The target was the nucleoid-associated protein KDA98_02445 from Acidimicrobiia, or possibly one domain of it. Its site was a largely acidic surface of helices and strands, with a glycine-rich loop and some hydrophobic patches.

Target sequence: MTTDPDDHLTPDAVEPPADAPDDPFAALLGGGGGGGGFDFGALMEQAGQMQAQLAAAQEQAASTVVEGVAGGGAVRVEVTGGWEFRSVAIHPDAVDPDDVEMLQDLVLAALNDAASAVAELQRDGLDLGDVDLGGLFGGG

Starting antibody Fv: VH: EVQLVQSGAEVKKPGASVKVSCKASGYTFKTDAIHWVRQAPGQGLEWMGRIITFKGKTNYAQKFQGRVTMTRDTSISTAYMELSRLRSDDTAVYYCARSRRDYWGQGTLVTVSS VL: QSVLTQPPSVSEAPRQRVTISCSGSSSDLGRSYVHWYQQLPGKAPKLLIYYNDKRPAGVSDRFSGSKSGTSASLAISGLQSEDEADYYCAAEDKIDDTMVFGGGTKLTVL

Computed backbone of the complex, before any changes:
């Protein structure tokens, strides 16, 4: 019975896959051809970082306010990336009781403009700026 | 696709007027606005004003107040900018851009030769 | 009317990062939306950043904008020779519907 559980965790069980002949799968996973080969461990770590960056970017986008505008500013709508509408501003120049259809058109245009801004915000939130997706898939 | 196509280059004498057109396509012109921006040779961009297309209401930069007139014809999706009492320092490329300034016309060179 | 000040020129090596500043009065810039434009030689300006920090469709994420107090900046990372251009900030006053451009900054990639 070992009396020392401890100062050296059975390192044979922890020994990296560089116990070369003891794990042929480690050789396959660790490198496909020399120093520039595929490194599965580095790939998995980068994938994990990408997942965390993606989740953080999506949360940030959902709380970020963007604006849709029509009629040169006559109608403005604020909305978050999470589709929470925050405000509507209508300038009196857009309001003509004898032409309600024009106000409807302006409001619709501002809403569509806001939707485009949300779409751009959400797409930019999915950008993984410091993560090289080409290297991740192409370097493999 | 969104396009803003401007009228061709013009040569004018000092004291004359010029009217540049800007025809829009590929988006809803009537609920938008058109900005006019000019650029003298070797110089920076200079905002001249804008026109709100549904109402024709204008707002001009103070420098051009009294010399510039912006109009539009929603039936042909076209905006116009007219600059009067031209002088040599009005030589520039004149651009139109829609409200978000994400699409610009190709520019119209107006040369005022003294 | 606001006066926007930009450096006349900046330069940086390929693949590096550069920032271009834009400053104005505190009362004017604090209430304005800031936009950024790229102008290649002989071309119309192209919108890079609107509403201080938003990118329109088709603009690379190498371009980013920010605004703080009386100043705004455009950052360009991973510089490429194709980024050599003039860059303009613009301030849109939300209240009186006026706009003013900065003097422009010539970027050289060396």
């Amino acid at each position: 019975m070992t009396t020392d559980p401890d100062d050296h965790l059975t390192p044979d069980a922890v020994e990296p896959p560089a116990d070369a002949p003891d794990d042929p799968f480690a050789a396959l996973l660790g490198g496909g051809g020399g120093g520039g080969g595929f490194d599965f461990g580095a790939l998995m770590e980068q994938a994990g970082q990408m997942q965390a960056q993606l989740a953080a970017a999506q949360e940030q986008a959902a709380s970020t306010v963007v604006e849709g505008v029509a009629g040169g500013g006559a109608v403005r709508v604020e909305v978050t990336g999470g589709w929470e509408f925050r405000s509507v501003a209508i300038h009196p120049d857009a309001v003509d009781p004898d032409d309600v259809e024009m106000l409807q058109d302006l409001v619709l245009a501002a809403l569509n403009d806001a939707a485009s801004a949300v779409a751009e915000l959400q797409r930019d939130g999915l950008d993984l700026g410091d993560v090289d997706l080409g290297g991740l898939f192409g370097g493999g | 696709e969104v396009q803003l196509v401007q009228s061709g280059a013009e040569v004018k004498k000092p004291g004359a007027s010029v009217k540049v057109s800007c025809k829009a396509s590929g988006y809803t012109f009537k609920t938008d606005a058109i900005h006019w921006v000019r650029q003298a040779p070797g110089q920076g961009l200079e905002w001249m004003g804008r026109i709100i297309t549904f109402k024709g209401k204008t707002n001009y930069a103070q420098k051009f107040q009294g010399r510039v007139t912006m109009t539009r014809d929603t039936s042909i999706s076209t905006a116009y900018m007219e600059l009067s009492r031209l002088r040599s320092d009005d030589t520039a490329v004149y651009y139109c851009a829609r409200s978000r300034r994400d699409y610009w016309g190709q520019g119209t060179l107006v040369t005022v030769s003294s | 009317q606001s006066v926007l000040t930009q450096p006349p020129s900046v330069s940086e090596a390929p693949r590096q990062r550069v920032t271009i500043s834009c400053s104005g009065s505190s009362s004017d810039l604090g209430r304005s939306y800031v936009h950024w434009y790229q102008q290649l030689p002989g071309k119309a300006p192209k919108l890079l950043i609107y509403y201080n920090d938003k990118r329109p469709a088709g603009v690379s994420d190498r371009f980013s904008g920010s605004k703080s107090g009386t100043s705004a900046s455009l950052a360009i990372s991973g510089l490429q020779s194709e980024d050599e251009a003039d860059y303009y900030c613009a301030a849109e006053d939300k209240i009186d519907d006026t706009m003013v451009f900065g003097g422009g900054t010539k970027l050289t990639v060396l």

Numbering ran sequentially along each chain. All structures and binding outcomes came from a computer model, and none was measured.

At the start, heavy-chain Phe54 lay against the target's Gly71, Ala74, Asp93, Ala94, Met102 and Leu106. Nearby, heavy-chain Thr31 made a backbone hydrogen bond to target Gly71 and touched Asp105 and Leu106. Lysines and arginines met the target's aspartates, while light-chain Tyr33 and Tyr50 hydrogen-bonded to its Glu67 and Glu120. This design was the first incumbent, the best so far, which each variant was built from and compared with.

Heavy-chain F54L with light-chain P56N/A57Q came out far behind in the prediction. The model could not place this variant reliably. Leucine may have filled Phe54's largely nonpolar patch poorly, though the CDR-L2 changes near target Glu120 could also have mattered.

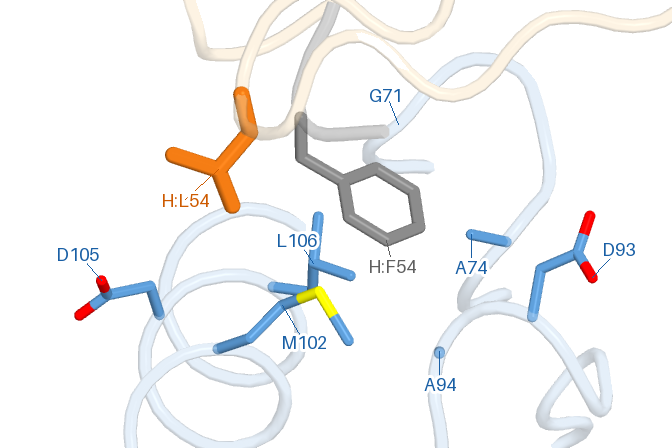
Heavy-chain F54L near target Ala74, Met102 and Leu106, with the old side chain gray, the new one orange and target residues blue. Dashes in these pictures mark polar contacts in a single prediction; the text follows the consensus of the predictions, so the two can differ.

For heavy-chain T31W with light-chain Y33Q, the prediction fell far behind. No dependable pose emerged. Tryptophan might have crowded the target helix where threonine had fitted, but the tyrosine bonded to Glu67 had gone too.

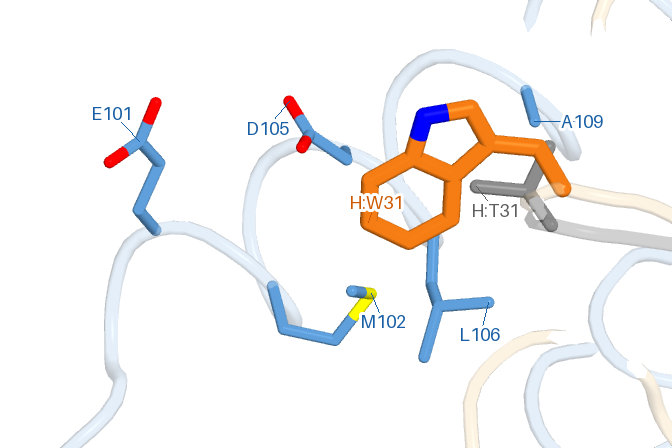
Heavy-chain T31W, laid onto the earlier pose, near target Met102, Asp105 and Leu106.

Heavy-chain F54M with light-chain P56I/A57P also finished far behind in the prediction, its placement uncertain. Flexible methionine lacked the ring's flat face, and proline lacked the backbone NH with which Ala57 had probably bonded to target Glu120.

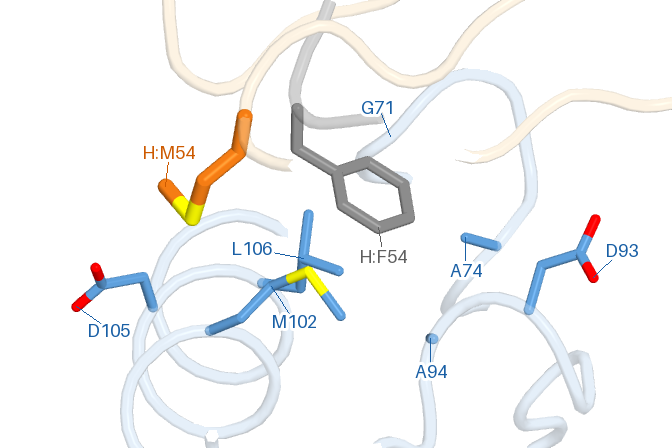
Heavy-chain F54M beside target Ala94, Met102 and Leu106.

Light-chain D28K/K54M came out ahead in the prediction. Lys54 had only grazed target Val66, whereas methionine settled against Val66, Ala117, Glu120 and Leu121, plausibly because an uncharged chain suited that mostly hydrophobic patch. Position 28 made no lasting contact either way, although lysine could have helped through overall charge. Heavy-chain Arg50 gained a hydrogen bond to the target's Gly72 backbone, and light-chain Arg55 lost its salt bridge to Asp127. Both changes passed into the new incumbent.

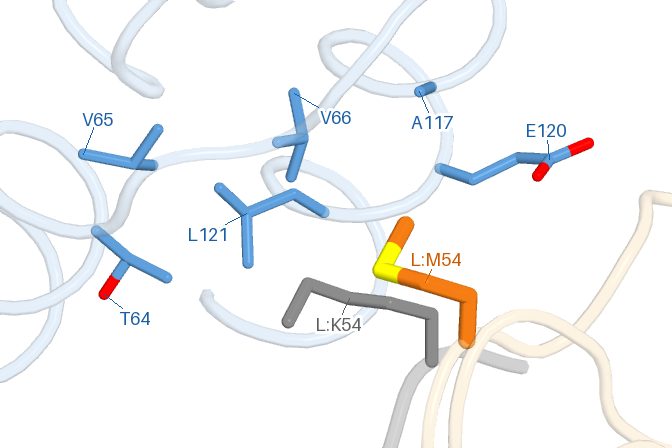
Light-chain K54M beside target Val66, Ala117, Glu120 and Leu121.

The prediction put heavy-chain T31I with light-chain Y33F/R55K far behind. The changes added bulk at the target helix, removed the hydroxyl that had reached Glu67 and shortened the partner of Asp124. Without a trustworthy pose, their effects could not be separated.

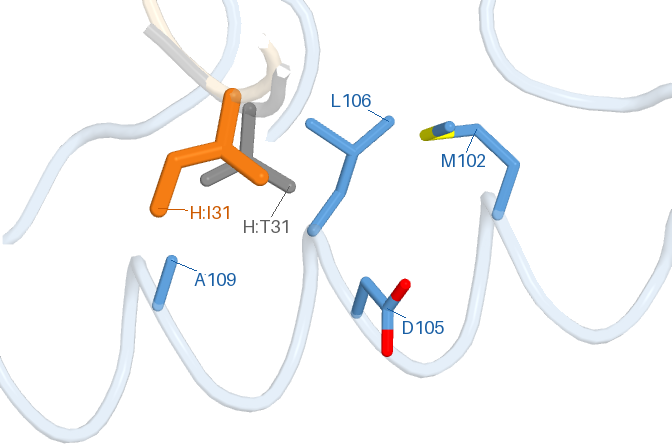
Heavy-chain T31I near target Asp105, Leu106 and Ala109.

Heavy-chain R101L with light-chain K94I landed far behind in the prediction. Neither CDR3 position held a steady contact before or after, so contacts offered no explanation. Losing positive charge near an acidic target, or altering loop shape, might have been responsible.

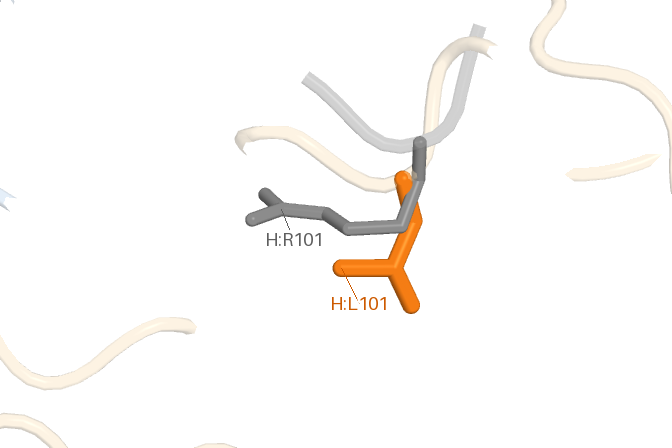
Heavy-chain R101L, with no target residue near enough to draw.

Heavy-chain T31F with light-chain Y33K/P56K trailed far behind in the prediction. Again the model found no convincing arrangement. A ring may have been too large for Thr31's place, and any attraction between the new lysines and the target's glutamates was apparently insufficient.

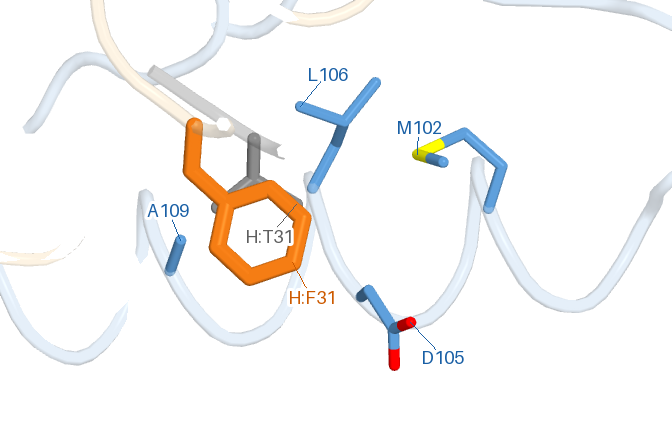
Heavy-chain T31F near target Met102, Asp105 and Leu106.

Light-chain Y33D/Y50L/Y51D came out about level in the prediction. The hydrogen bonds to target Glu67 and Glu120 disappeared, as did Tyr51's faint contacts and Met54's contact with Ala117. Heavy-chain Arg100 gained a salt bridge to Glu120 and Lys30 packed against Asp105, perhaps compensating. These tyrosines thus seemed replaceable, and the incumbent stayed.

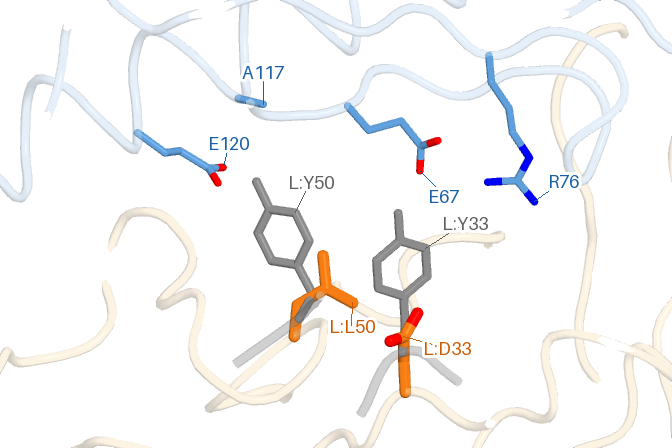
Light-chain Y33D/Y50L near target Glu67, Arg76 and Glu120.

With heavy-chain K30V/T31I and light-chain Y33E, the variant dropped far behind in the prediction. Ile31 kept threonine's contacts and added target Ala109, so simple crowding did not explain it. Val30 touched Met102 but gave up lysine's salt bridge to Asp105, and Glu33 lost the bond to Glu67. The move toward negative charge may have hurt.

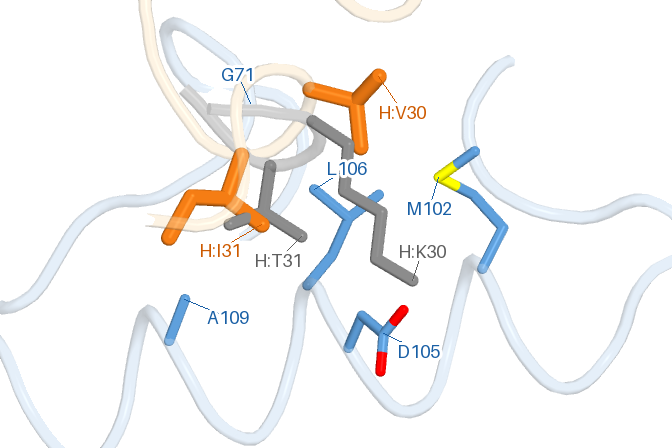
Heavy-chain K30V/T31I beside target Gly71, Met102, Asp105 and Leu106.

Heavy-chain F54A with light-chain Y50F ended far behind in the prediction and had no reliable pose. Alanine would have left Phe54's patch mostly uncovered. Since Tyr50's bond to target Glu120 had been lost before at little net cost, the missing heavy-chain ring was the likelier cause.

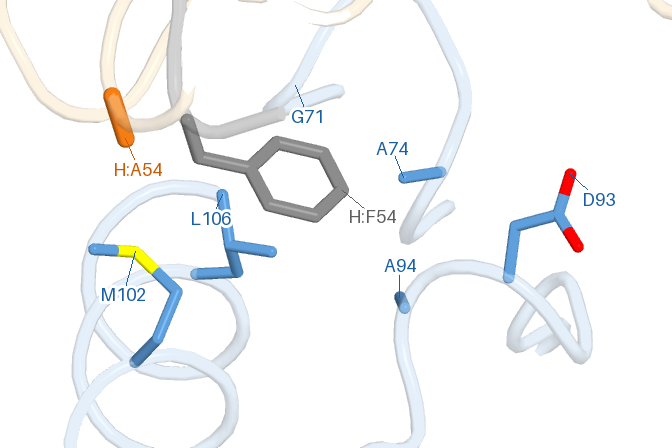
Heavy-chain F54A near target Ala74, Ala94, Met102 and Leu106.

Heavy-chain T28R/I52V with light-chain K94I moved ahead in the prediction. Where Thr28 had made no steady contact, arginine formed a salt bridge with target Asp105, a plausible source of the gain. The smaller Val52 kept Gly71 but released Gly72, and Ile94 just brushed Arg76. All these changes entered the incumbent. K94I's presence here suggested that R101L had driven their earlier joint setback.

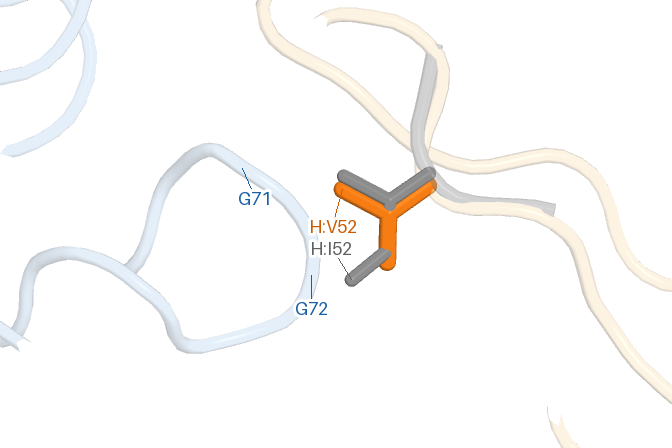
Heavy-chain I52V beside target Gly71 and Gly72.

Heavy-chain R100K with light-chain Y50I came out behind in the prediction. Lysine preserved the salt bridge to target Asp113 but not arginine's packing there, and isoleucine lost Tyr50's hold on Glu120. Keeping the charge was apparently not enough in this combination.

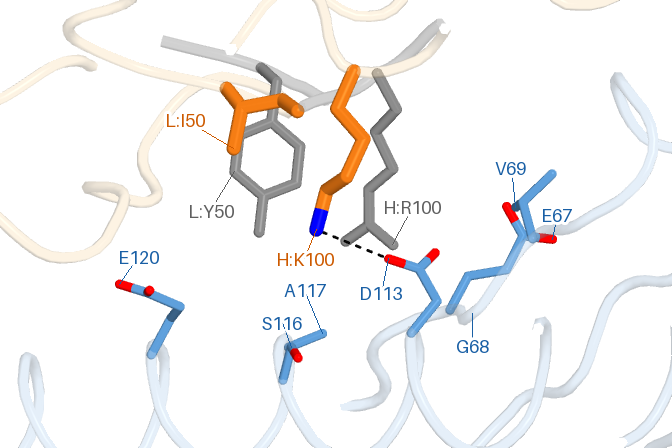
Heavy-chain R100K and light-chain Y50I near target Asp113, Ala117 and Glu120.

The prediction placed heavy-chain A33S/F54Y with light-chain A57V far behind. Ser33 still grazed target Gly72, and Val57 kept its backbone bond to Glu120 while adding packing. Tyr54 retained most of phenylalanine's neighbors but lost Asp93, as did heavy-chain Lys55 and Lys57. The added hydroxyl may have disturbed that corner of the site.

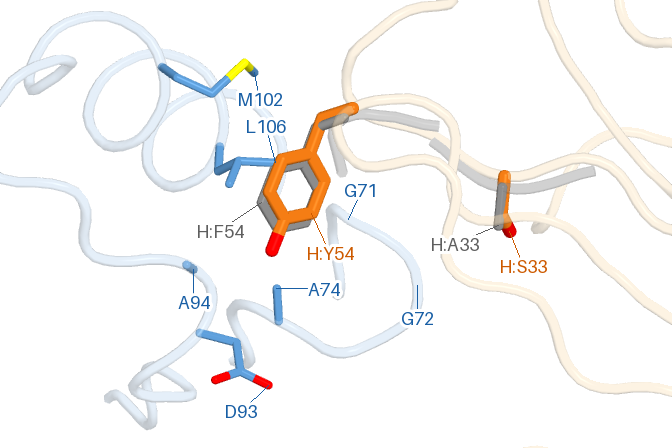
Heavy-chain A33S/F54Y near target Gly72, Asp93, Met102 and Leu106.

Heavy-chain V52F/R100Y with light-chain M54V fell far behind in the prediction, and the pose shifted. Phe52 touched target Gly71 and Gly72, but heavy-chain Arg50 lost Gly72. Tyr100 lay against Val69, Gly72 and Gly73 without the Asp113 salt bridge. Val54, probably too short, left methionine's patch, and light-chain Asp97 came near the like-charged Asp93. Any of these could have contributed.

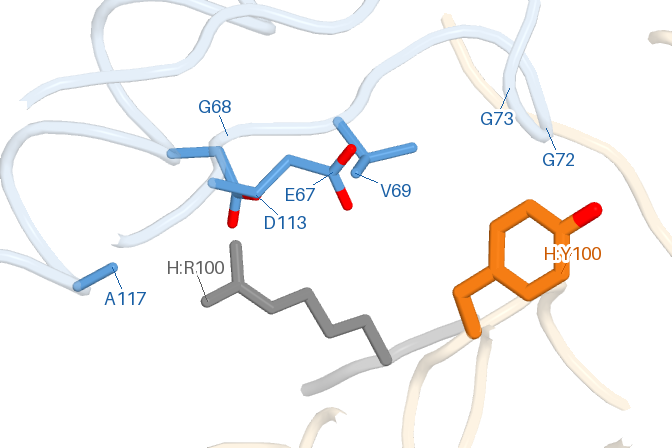
Heavy-chain R100Y near target Val69, Gly72, Gly73 and Asp113.

Heavy-chain R100L with light-chain Y50H finished behind in the prediction. Histidine preserved tyrosine's contacts with target Glu120, whereas leucine lost Asp113, which pointed toward the missing arginine. Heavy-chain Thr31 also lost Leu106, heavy-chain Lys57 its bridge to Asp93, and light-chain Ala57 its bond to Glu120.

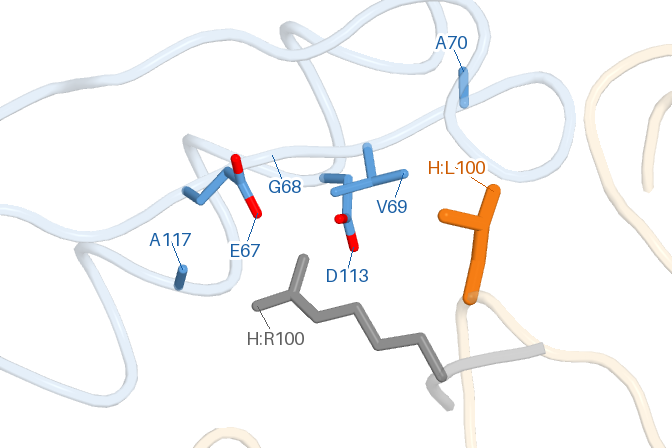
Heavy-chain R100L near target Val69, Asp113 and Ala117.

Heavy-chain R28H/K55N with light-chain I95S came out ahead in the prediction. His28 only skimmed target Asp105, surrendering the salt bridge, Asn55 loosened the contact with Asp93, and position 95 remained without a steady partner. These contacts did not explain the gain, but they suggested that Arg28's bridge was dispensable. The changes were kept.

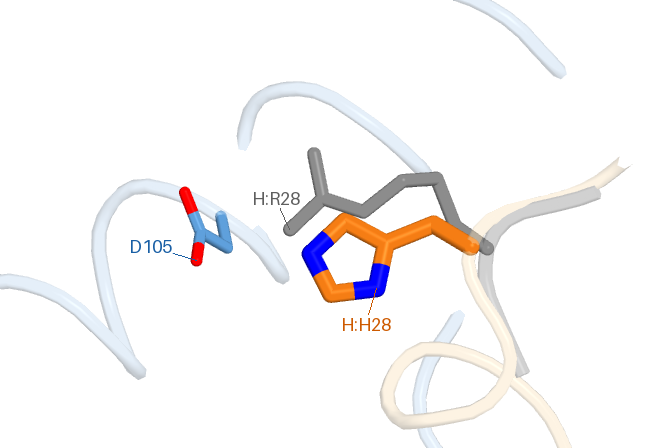
Heavy-chain R28H beside target Asp105.

That variant was the overall best, far ahead of the start in the prediction and with a confidently modelled interface. It carried heavy-chain T28H/I52V/K55N and light-chain D28K/K54M/K94I/I95S.

Final sequence: VH: EVQLVQSGAEVKKPGASVKVSCKASGYHFKTDAIHWVRQAPGQGLEWMGRIVTFNGKTNYAQKFQGRVTMTRDTSISTAYMELSRLRSDDTAVYYCARSRRDYWGQGTLVTVSS VL: QSVLTQPPSVSEAPRQRVTISCSGSSSKLGRSYVHWYQQLPGKAPKLLIYYNDMRPAGVSDRFSGSKSGTSASLAISGLQSEDEADYYCAAEDISDDTMVFGGGTKLTVL

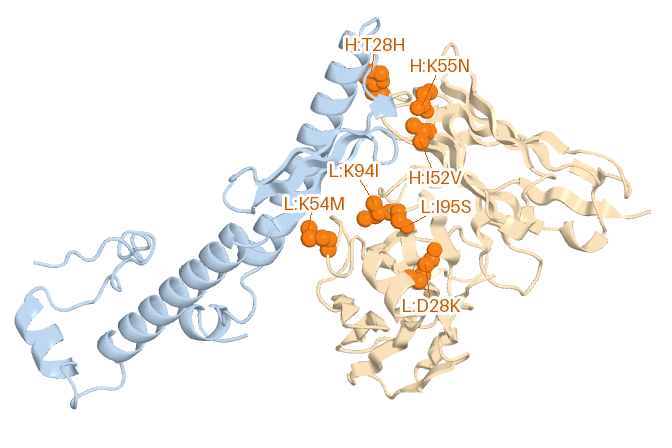
The final complex, with the target pale blue, the binder pale orange and side chains differing from the start as orange spheres.

So what did this target want? Although no change was tested alone, the predictions favored phenylalanine at heavy-chain 54, covering the patch around target Ala74, Ala94, Met102 and Leu106. They favored small threonine at heavy-chain 31, its backbone bonded to Gly71, with heavy-chain Val52 and Arg50 against the glycine loop. At light-chain 54 they favored a long, uncharged methionine reaching Val66 and Ala117.

Around these, the predictions favored positive side chains facing the target's aspartates: heavy-chain Lys57 at Asp93, light-chain Arg55 at Asp124, and the CDR-H3 arginines. In the final model, Arg101 had taken over the Asp113 salt bridge while Arg100 rested on Val69. The light-chain tyrosines appeared more negotiable. What the predictions counseled against was replacing heavy-chain Phe54, even with tyrosine, enlarging Thr31, shortening light-chain Met54, or giving up either CDR-H3 arginine.